User: The target is a predicted transcriptional regulator from Haloarchaeobius.

Target sequence: MASQRDADGEPFRVRLESADEFYQRIDGGTADALSVRSEAELARLFAPANVRLLRELGSDEPTTVADLAGVLDRDEDEIADALNVLERFGLVRVDPDENGRVERAAVRYDSVEISIPLE

Starting nanobody, numbered sequentially: QVQLVESGGGLVQTGDSLRLSCAASGRTSTIFAMGWFRQAPGKERELVAAIFMLDGSTYYADFAKGRFTISRDNAKNMLYLRMSSLKPEDTAVYYCAAYTPDPDSKRPRLLSYWGQGTQVTVSS

Modelled complex:
Amino acid sequence: MASQRDADGEPFRVRLESADEFYQRIDGGTADALSVRSEAELARLFAPANVRLLRELGSDEPTTVADLAGVLDRDEDEIADALNVLERFGLVRVDPDENGRVERAAVRYDSVEISIPLE
Amino acid sequence: QVQLVESGGGLVQTGDSLRLSCAASGRTSTIFAMGWFRQAPGKERELVAAIFMLDGSTYYADFAKGRFTISRDNAKNMLYLRMSSLKPEDTAVYYCAAYTPDPDSKRPRLLSYWGQGTQVTVSS
Repeated sequence: MASQRDADGEPFRVRLESADEFYQRIDGGTADALSVRSEAELARLFAPANVRLLRELGSDEPTTVADLAGVLDRDEDEIADALNVLERFGLVRVDPDENGRVERAAVRYDSVEISIPLE
Repeated sequence: QVQLVESGGGLVQTGDSLRLSCAASGRTSTIFAMGWFRQAPGKERELVAAIFMLDGSTYYADFAKGRFTISRDNAKNMLYLRMSSLKPEDTAVYYCAAYTPDPDSKRPRLLSYWGQGTQVTVSS
């Protein structure tokens, strides 16, 4: 299912796992999912403000920080900082201005899947 | 593109301390995690310690706990490994590694970057 459309439509996968599990997994050469190591980290990354930001972004055409600030009623600096965190995790791509500050961004995936083991 | 350069290795005596440094350059803003690995002759490379950039959380292999400390200076793009109470079995080439999202992949993949390594030799 996830792999049948190799490039398009695959969700961004996030796994809640311990640091030990994460580093053993990447030591084995597997690098196909992002991990978060605590519930607090997951909540910070996908806080409602970040989810709303992701949902305002286009996948094809980058959206400017100025437009996002207007639509979301948020400070441009706050949005730029959030976008930098999201880029670090591979959820967005950013285009900098001439000074290296985030000017535009787009989502890299159509959806996000979060795995939280309950058993 | 991320470049990593290790330094600080050398010949030391059992019980000594040593600090390894790793200078990161290039596109460092997307580094998700960094770590130190080591490889002794004839053995497989093994993780020593790692740090996650979002919250600064750390991980240590069992042999490193209580003796080694990983830390980072964000302003200088430096990763450090402070090693104390060194033993002959700590003799190895130590590598710095960094992990970033692959910006060109349609799949959620991580790229790894590695330094050339720095030799640590602990004599009896």

Expert: All structures and binding effects here are predictions from modelled interfaces, not measurements.

User: Does the P103I variant bind the target less or more avidly than the starting nanobody?

Expert: About equally avidly, by prediction, so the parent sequence stays. Pro103 in the binder's CDR3 hydrogen-bonds to target Arg108 through its backbone. Isoleucine keeps that bond, which may be why the swap matters little.

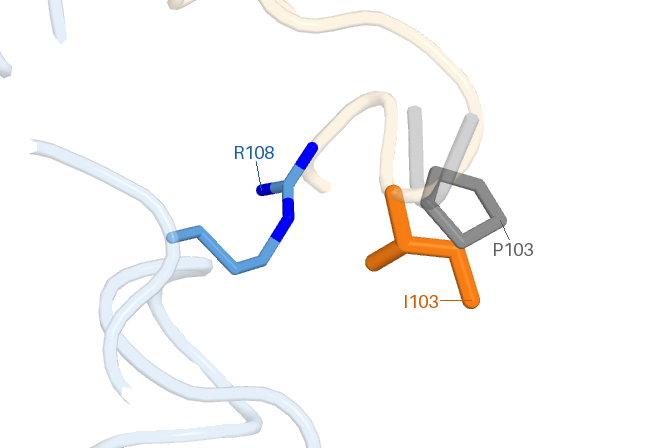
P103I beside target Arg108, with the old side chain gray, the new one orange and target residues blue. These views use one predicted model apiece and draw its polar contacts as dashes; a bond that most other predictions lack is treated as absent in the text.

User: Assume L110F is introduced. Is binding predicted to drop?

Expert: No, it's predicted to rise sharply, and L110F joins the parent sequence. In CDR3, Leu110 rests against target Phe22 and Ala31. Phe110 keeps the backbone hydrogen bond to Ala31 and lies against target Phe12, Asp32, Ala33 and Leu34. The broad ring probably fills this partly hydrophobic site more fully, and new contacts also appear elsewhere.

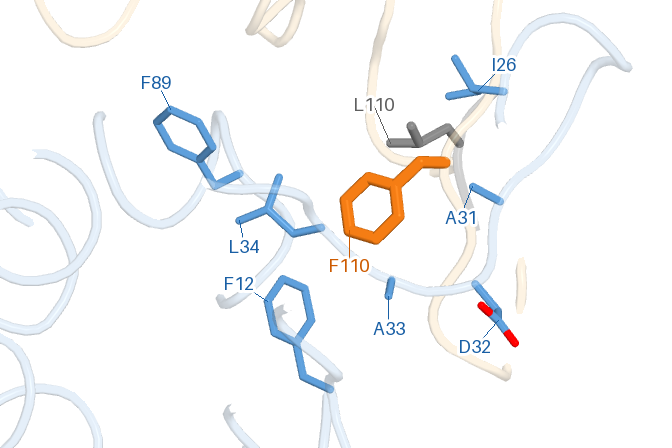
L110F among target Phe12, Ile26, Ala31, Asp32, Ala33, Leu34 and Phe89.

User: True or false: relative to the parent sequence, T30K would favor binding.

Expert: False; it's predicted to disfavor binding strongly and is dropped. Thr30 in the binder's CDR1 sits against target Glu87 and Arg88. The lysine variant cannot be placed reliably, so repulsion from Arg88 is only a possible explanation.

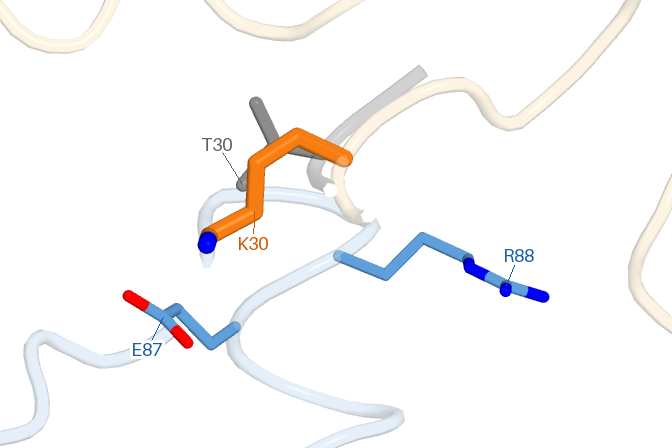
T30K with target Glu87 and Arg88.

User: Predict the consequence of Y99T for target engagement.

Expert: Probably weaker engagement, so Tyr99 stays. This CDR3 ring contacts target Tyr23 and Ile26, whereas threonine meets target Phe22 instead. The short side chain likely covers less of this hydrophobic helix face, and contacts gained by CDR2 do not appear to compensate.

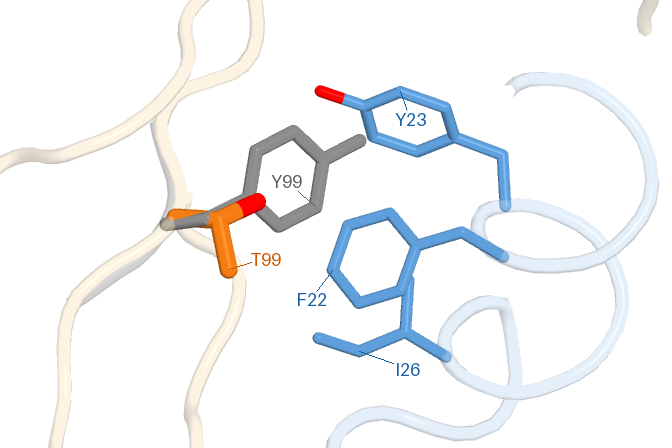
Y99T with target Phe22, Tyr23 and Ile26.

User: Does the F110S variant bind less or more avidly than the parent sequence?

Expert: Far less avidly, the predictions say, and binder Phe110 is retained. No dependable bound arrangement emerges for serine. A small polar group presumably cannot replace the ring's packing against target Phe12 and Leu34.

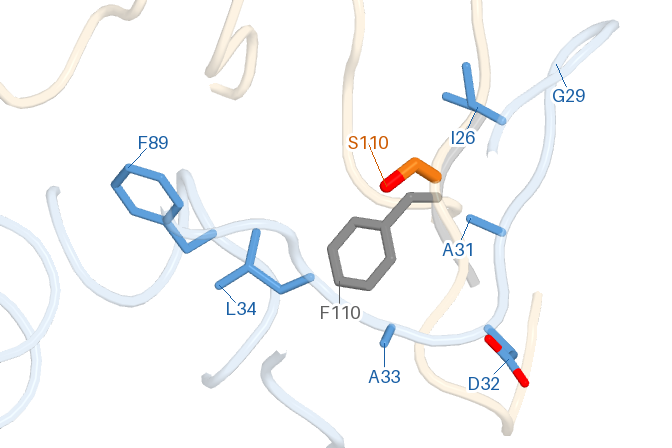
F110S with target Ile26, Gly29, Ala31 through Leu34, and Phe89.

User: Suppose this round introduces A33E. Is binding predicted to drop?

Expert: No, it's predicted to rise, and A33E is carried forward. The binder's Ala33, in CDR1, only grazes target Tyr23. Glutamate reaches far enough to hydrogen-bond with that tyrosine and form a salt bridge with target Arg37, while binder Leu54 gains contact with target Leu45. These gains seem to outweigh the losses, which include a salt bridge between binder Arg45 and target Asp27.

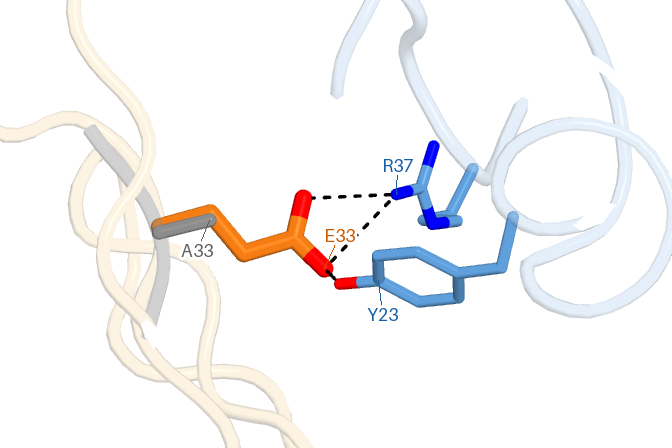
A33E with target Tyr23 and Arg37.

User: True or false: F110E would favor binding over the parent sequence.

Expert: False; predicted binding falls steeply, and the mutation is discarded. The modelled pose is too uncertain to assign contacts to glutamate. Losing the ring and putting a negative charge near target Phe12, Leu34 and the acidic Asp32 is plausibly costly.

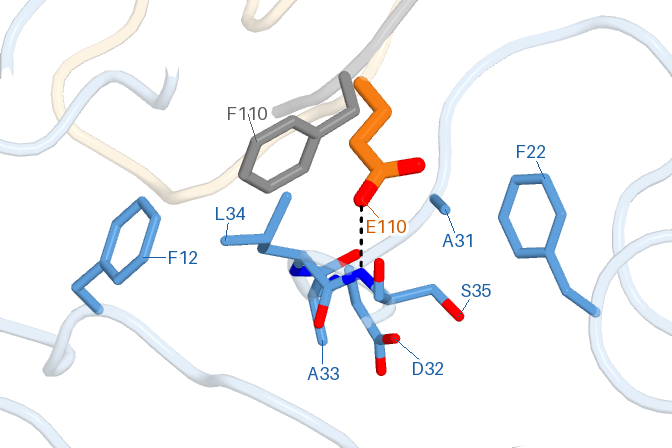
F110E with target Phe12, Phe22 and Ala31 through Ser35.

User: What does F32Q do to target engagement?

Expert: It's expected to weaken it, so the binder keeps Phe32. This CDR1 ring nestles against target Leu34 and Phe89, while glutamine holds only Phe89. Binder Tyr99 and Pro101 also lose contact with target Phe22 and Phe89, respectively. A polar amide seems a poor fit for this hydrophobic cluster, despite new contacts elsewhere.

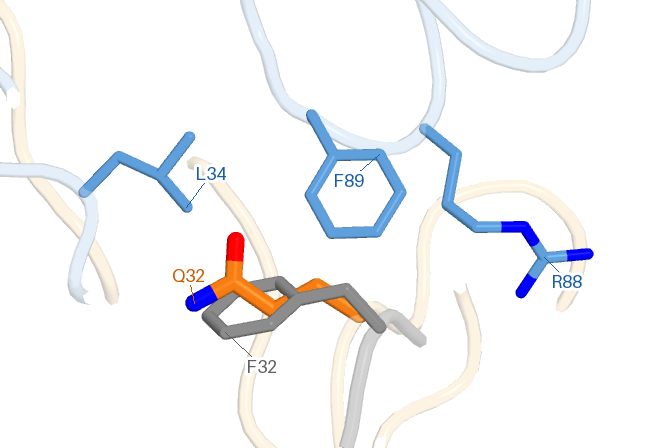
F32Q with target Leu34, Arg88 and Phe89.

User: Would the P108G variant bind less or more avidly than the parent sequence?

Expert: Less avidly, as modelled, and it isn't kept. Pro108 in CDR3 leans on target Phe12 and Tyr109, but glycine merely brushes target Thr30 and Ala31. Removing the ring probably costs both packing and loop rigidity, even though binder Arg45 regains its salt bridge with target Asp27.

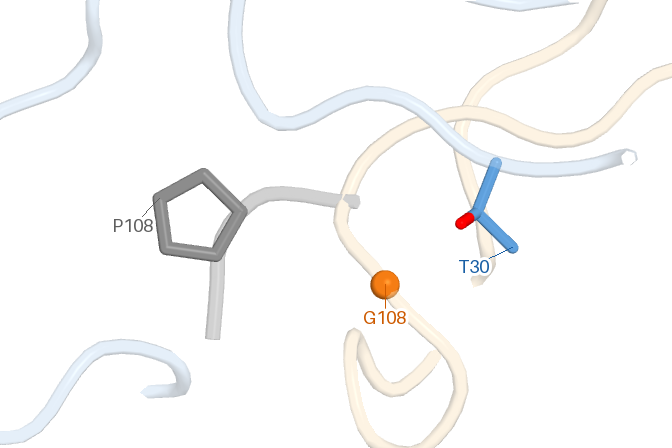
P108G near target Thr30, with the old binder laid onto the new pose.

User: Assume T30I is introduced. Is binding expected to drop?

Expert: No, it's expected to rise, and T30I enters the parent sequence. Binder Ile30 touches target Glu87 and Arg88 just as threonine does, so the contacts alone don't explain the gain. A branched, uncharged hydrocarbon may suit the carbon stems of those side chains better than polar threonine or charged lysine.

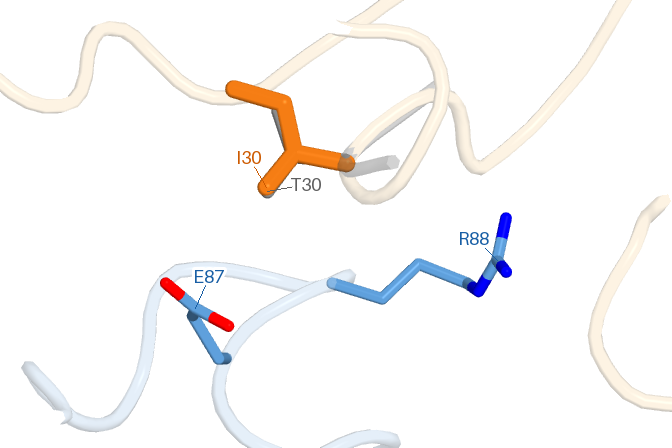
T30I with target Glu87 and Arg88.

User: True or false: with T30I now in the parent sequence, P108G would favor binding.

Expert: False; it's predicted to disfavor binding heavily, so proline stays. The packing against target Phe12 and Tyr109 disappears again, and glycine finds no lasting partner. Binder Arg107 also loses its salt bridge to target Glu10, consistent with a loosened loop.

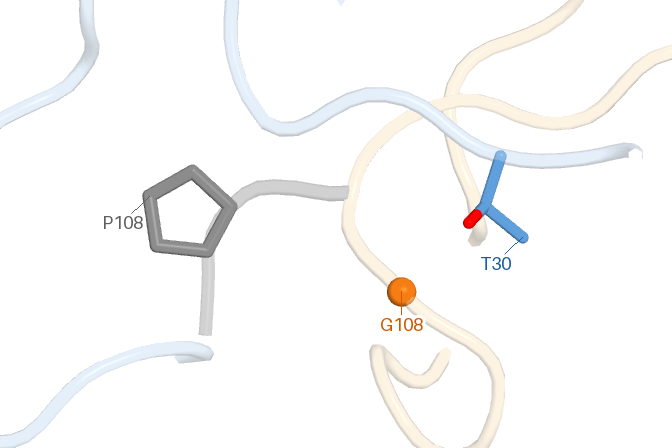
P108G and target Thr30, with the old binder superimposed on the new pose.

User: Predict the consequence of L54Y for target engagement.

Expert: Probably weaker engagement, leaving the parent sequence unchanged. Leu54 in CDR2 fits against target Glu41, Arg44, Leu45 and Phe89. Tyrosine trades Glu41 for target Val85 and adds a hydrogen bond to the Arg44 backbone, while binder Arg107 loses its salt bridge. The contacts don't clearly explain the decline, though the larger ring may sit less comfortably between these helices.

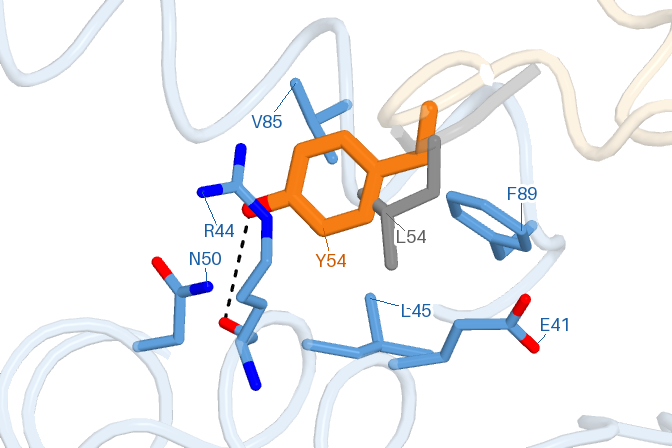
L54Y among target Glu41, Arg44, Leu45, Asn50, Val85 and Phe89.

User: Does the D102W variant bind less or more avidly than the parent sequence?

Expert: Much less avidly, by prediction, so Asp102 remains. This CDR3 residue hydrogen-bonds through its backbone to target Arg108. Tryptophan makes no consistent target contact, and neighboring binder Pro103 loses its own bond to Arg108. The bulky side chain may distort the loop shape that positions those backbone groups.

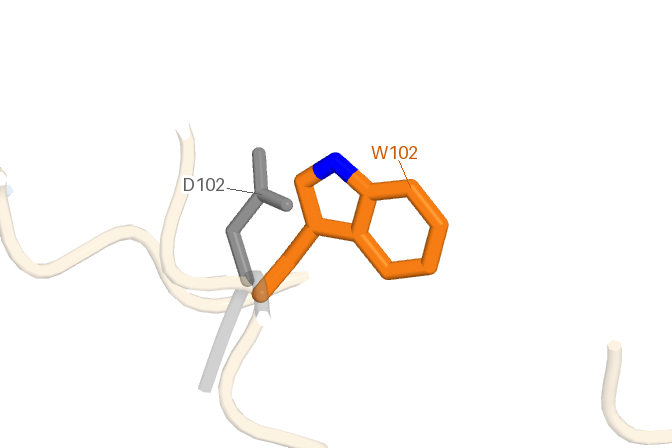
D102W, with no target residue close enough to be drawn.

User: If R107P is introduced, is binding predicted to drop?

Expert: No, it's predicted to stay roughly level, and the parent sequence stands. CDR3's Arg107 forms a salt bridge with target Glu10, whereas proline only skims target Glu10 and Tyr109. Binder Ser105, Lys106 and Pro108 pick up contacts with target Tyr109, Asp8 and Pro11, respectively. Either these compensate or the salt bridge contributes little.

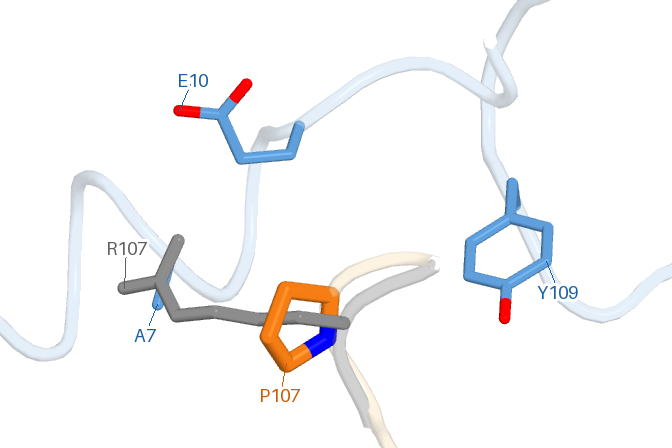
R107P with target Ala7, Glu10 and Tyr109.

User: True or false: relative to the parent sequence, S105A would favor binding.

Expert: False; computed binding is essentially unaffected, and the mutation isn't adopted. Serine and alanine at this CDR3 position both bond to target Arg108 through the backbone, so the hydroxyl appears dispensable. Binder Arg107 loses its salt bridge to target Glu10 in this round too, without evident cost.

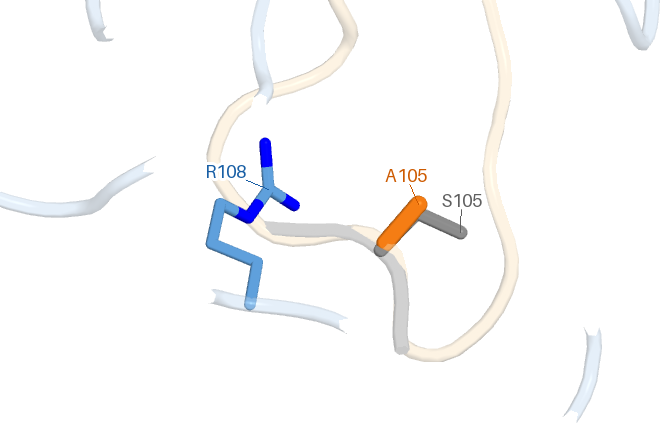
S105A with target Arg108.

User: Which design comes out best overall?

Expert: The one carrying T30I, A33E and L110F, which is predicted to bind far better than the starting nanobody and has a confidently modelled interface.

Its sequence: QVQLVESGGGLVQTGDSLRLSCAASGRTSIIFEMGWFRQAPGKERELVAAIFMLDGSTYYADFAKGRFTISRDNAKNMLYLRMSSLKPEDTAVYYCAAYTPDPDSKRPRFLSYWGQGTQVTVSS

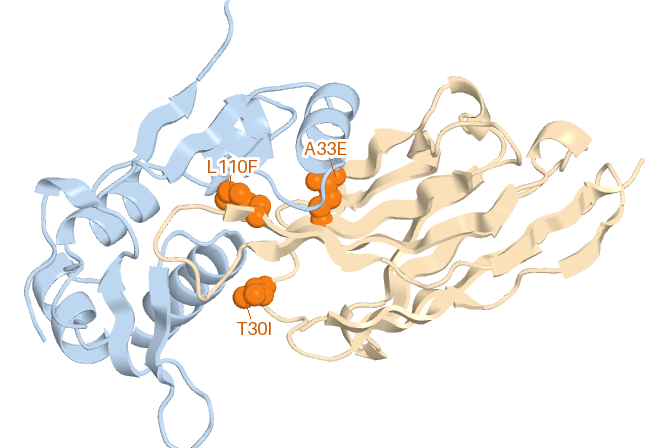
The whole final complex, with the target pale blue, the binder pale orange and the side chains changed by T30I, A33E and L110F as orange spheres.

User: What does this target want from a binder?

Expert: The predictions favor well-fitted hydrophobic packing, with aromatic rings at key positions. Binder Phe110 lies against target Phe12 and Ala31 through Leu34, binder Phe32 against target Phe22, Leu34 and Phe89, and binder Tyr99 against the target helix bearing Phe22, Tyr23 and Ile26. Aliphatic side chains are preferred at binder Ile30, beside target Glu87 and Arg88, and at binder Leu54, beside target Leu45 and Phe89.

Charge is favored at binder Glu33, which reaches target Tyr23 and Arg37. In CDR3, Pro108 and Asp102 are worth preserving, probably because they help hold the loop against target Phe12, Arg108 and Tyr109. Binder positions 103, 105 and 107 tolerate the mutations tried, without gain.

The predictions argue against small or polar replacements for the binder's key aromatic rings, lysine at 30, glycine at 108, and bulky rings at 54 or 102. They favor a side chain's overall fit to its site, which an added hydrogen bond alone does not guarantee.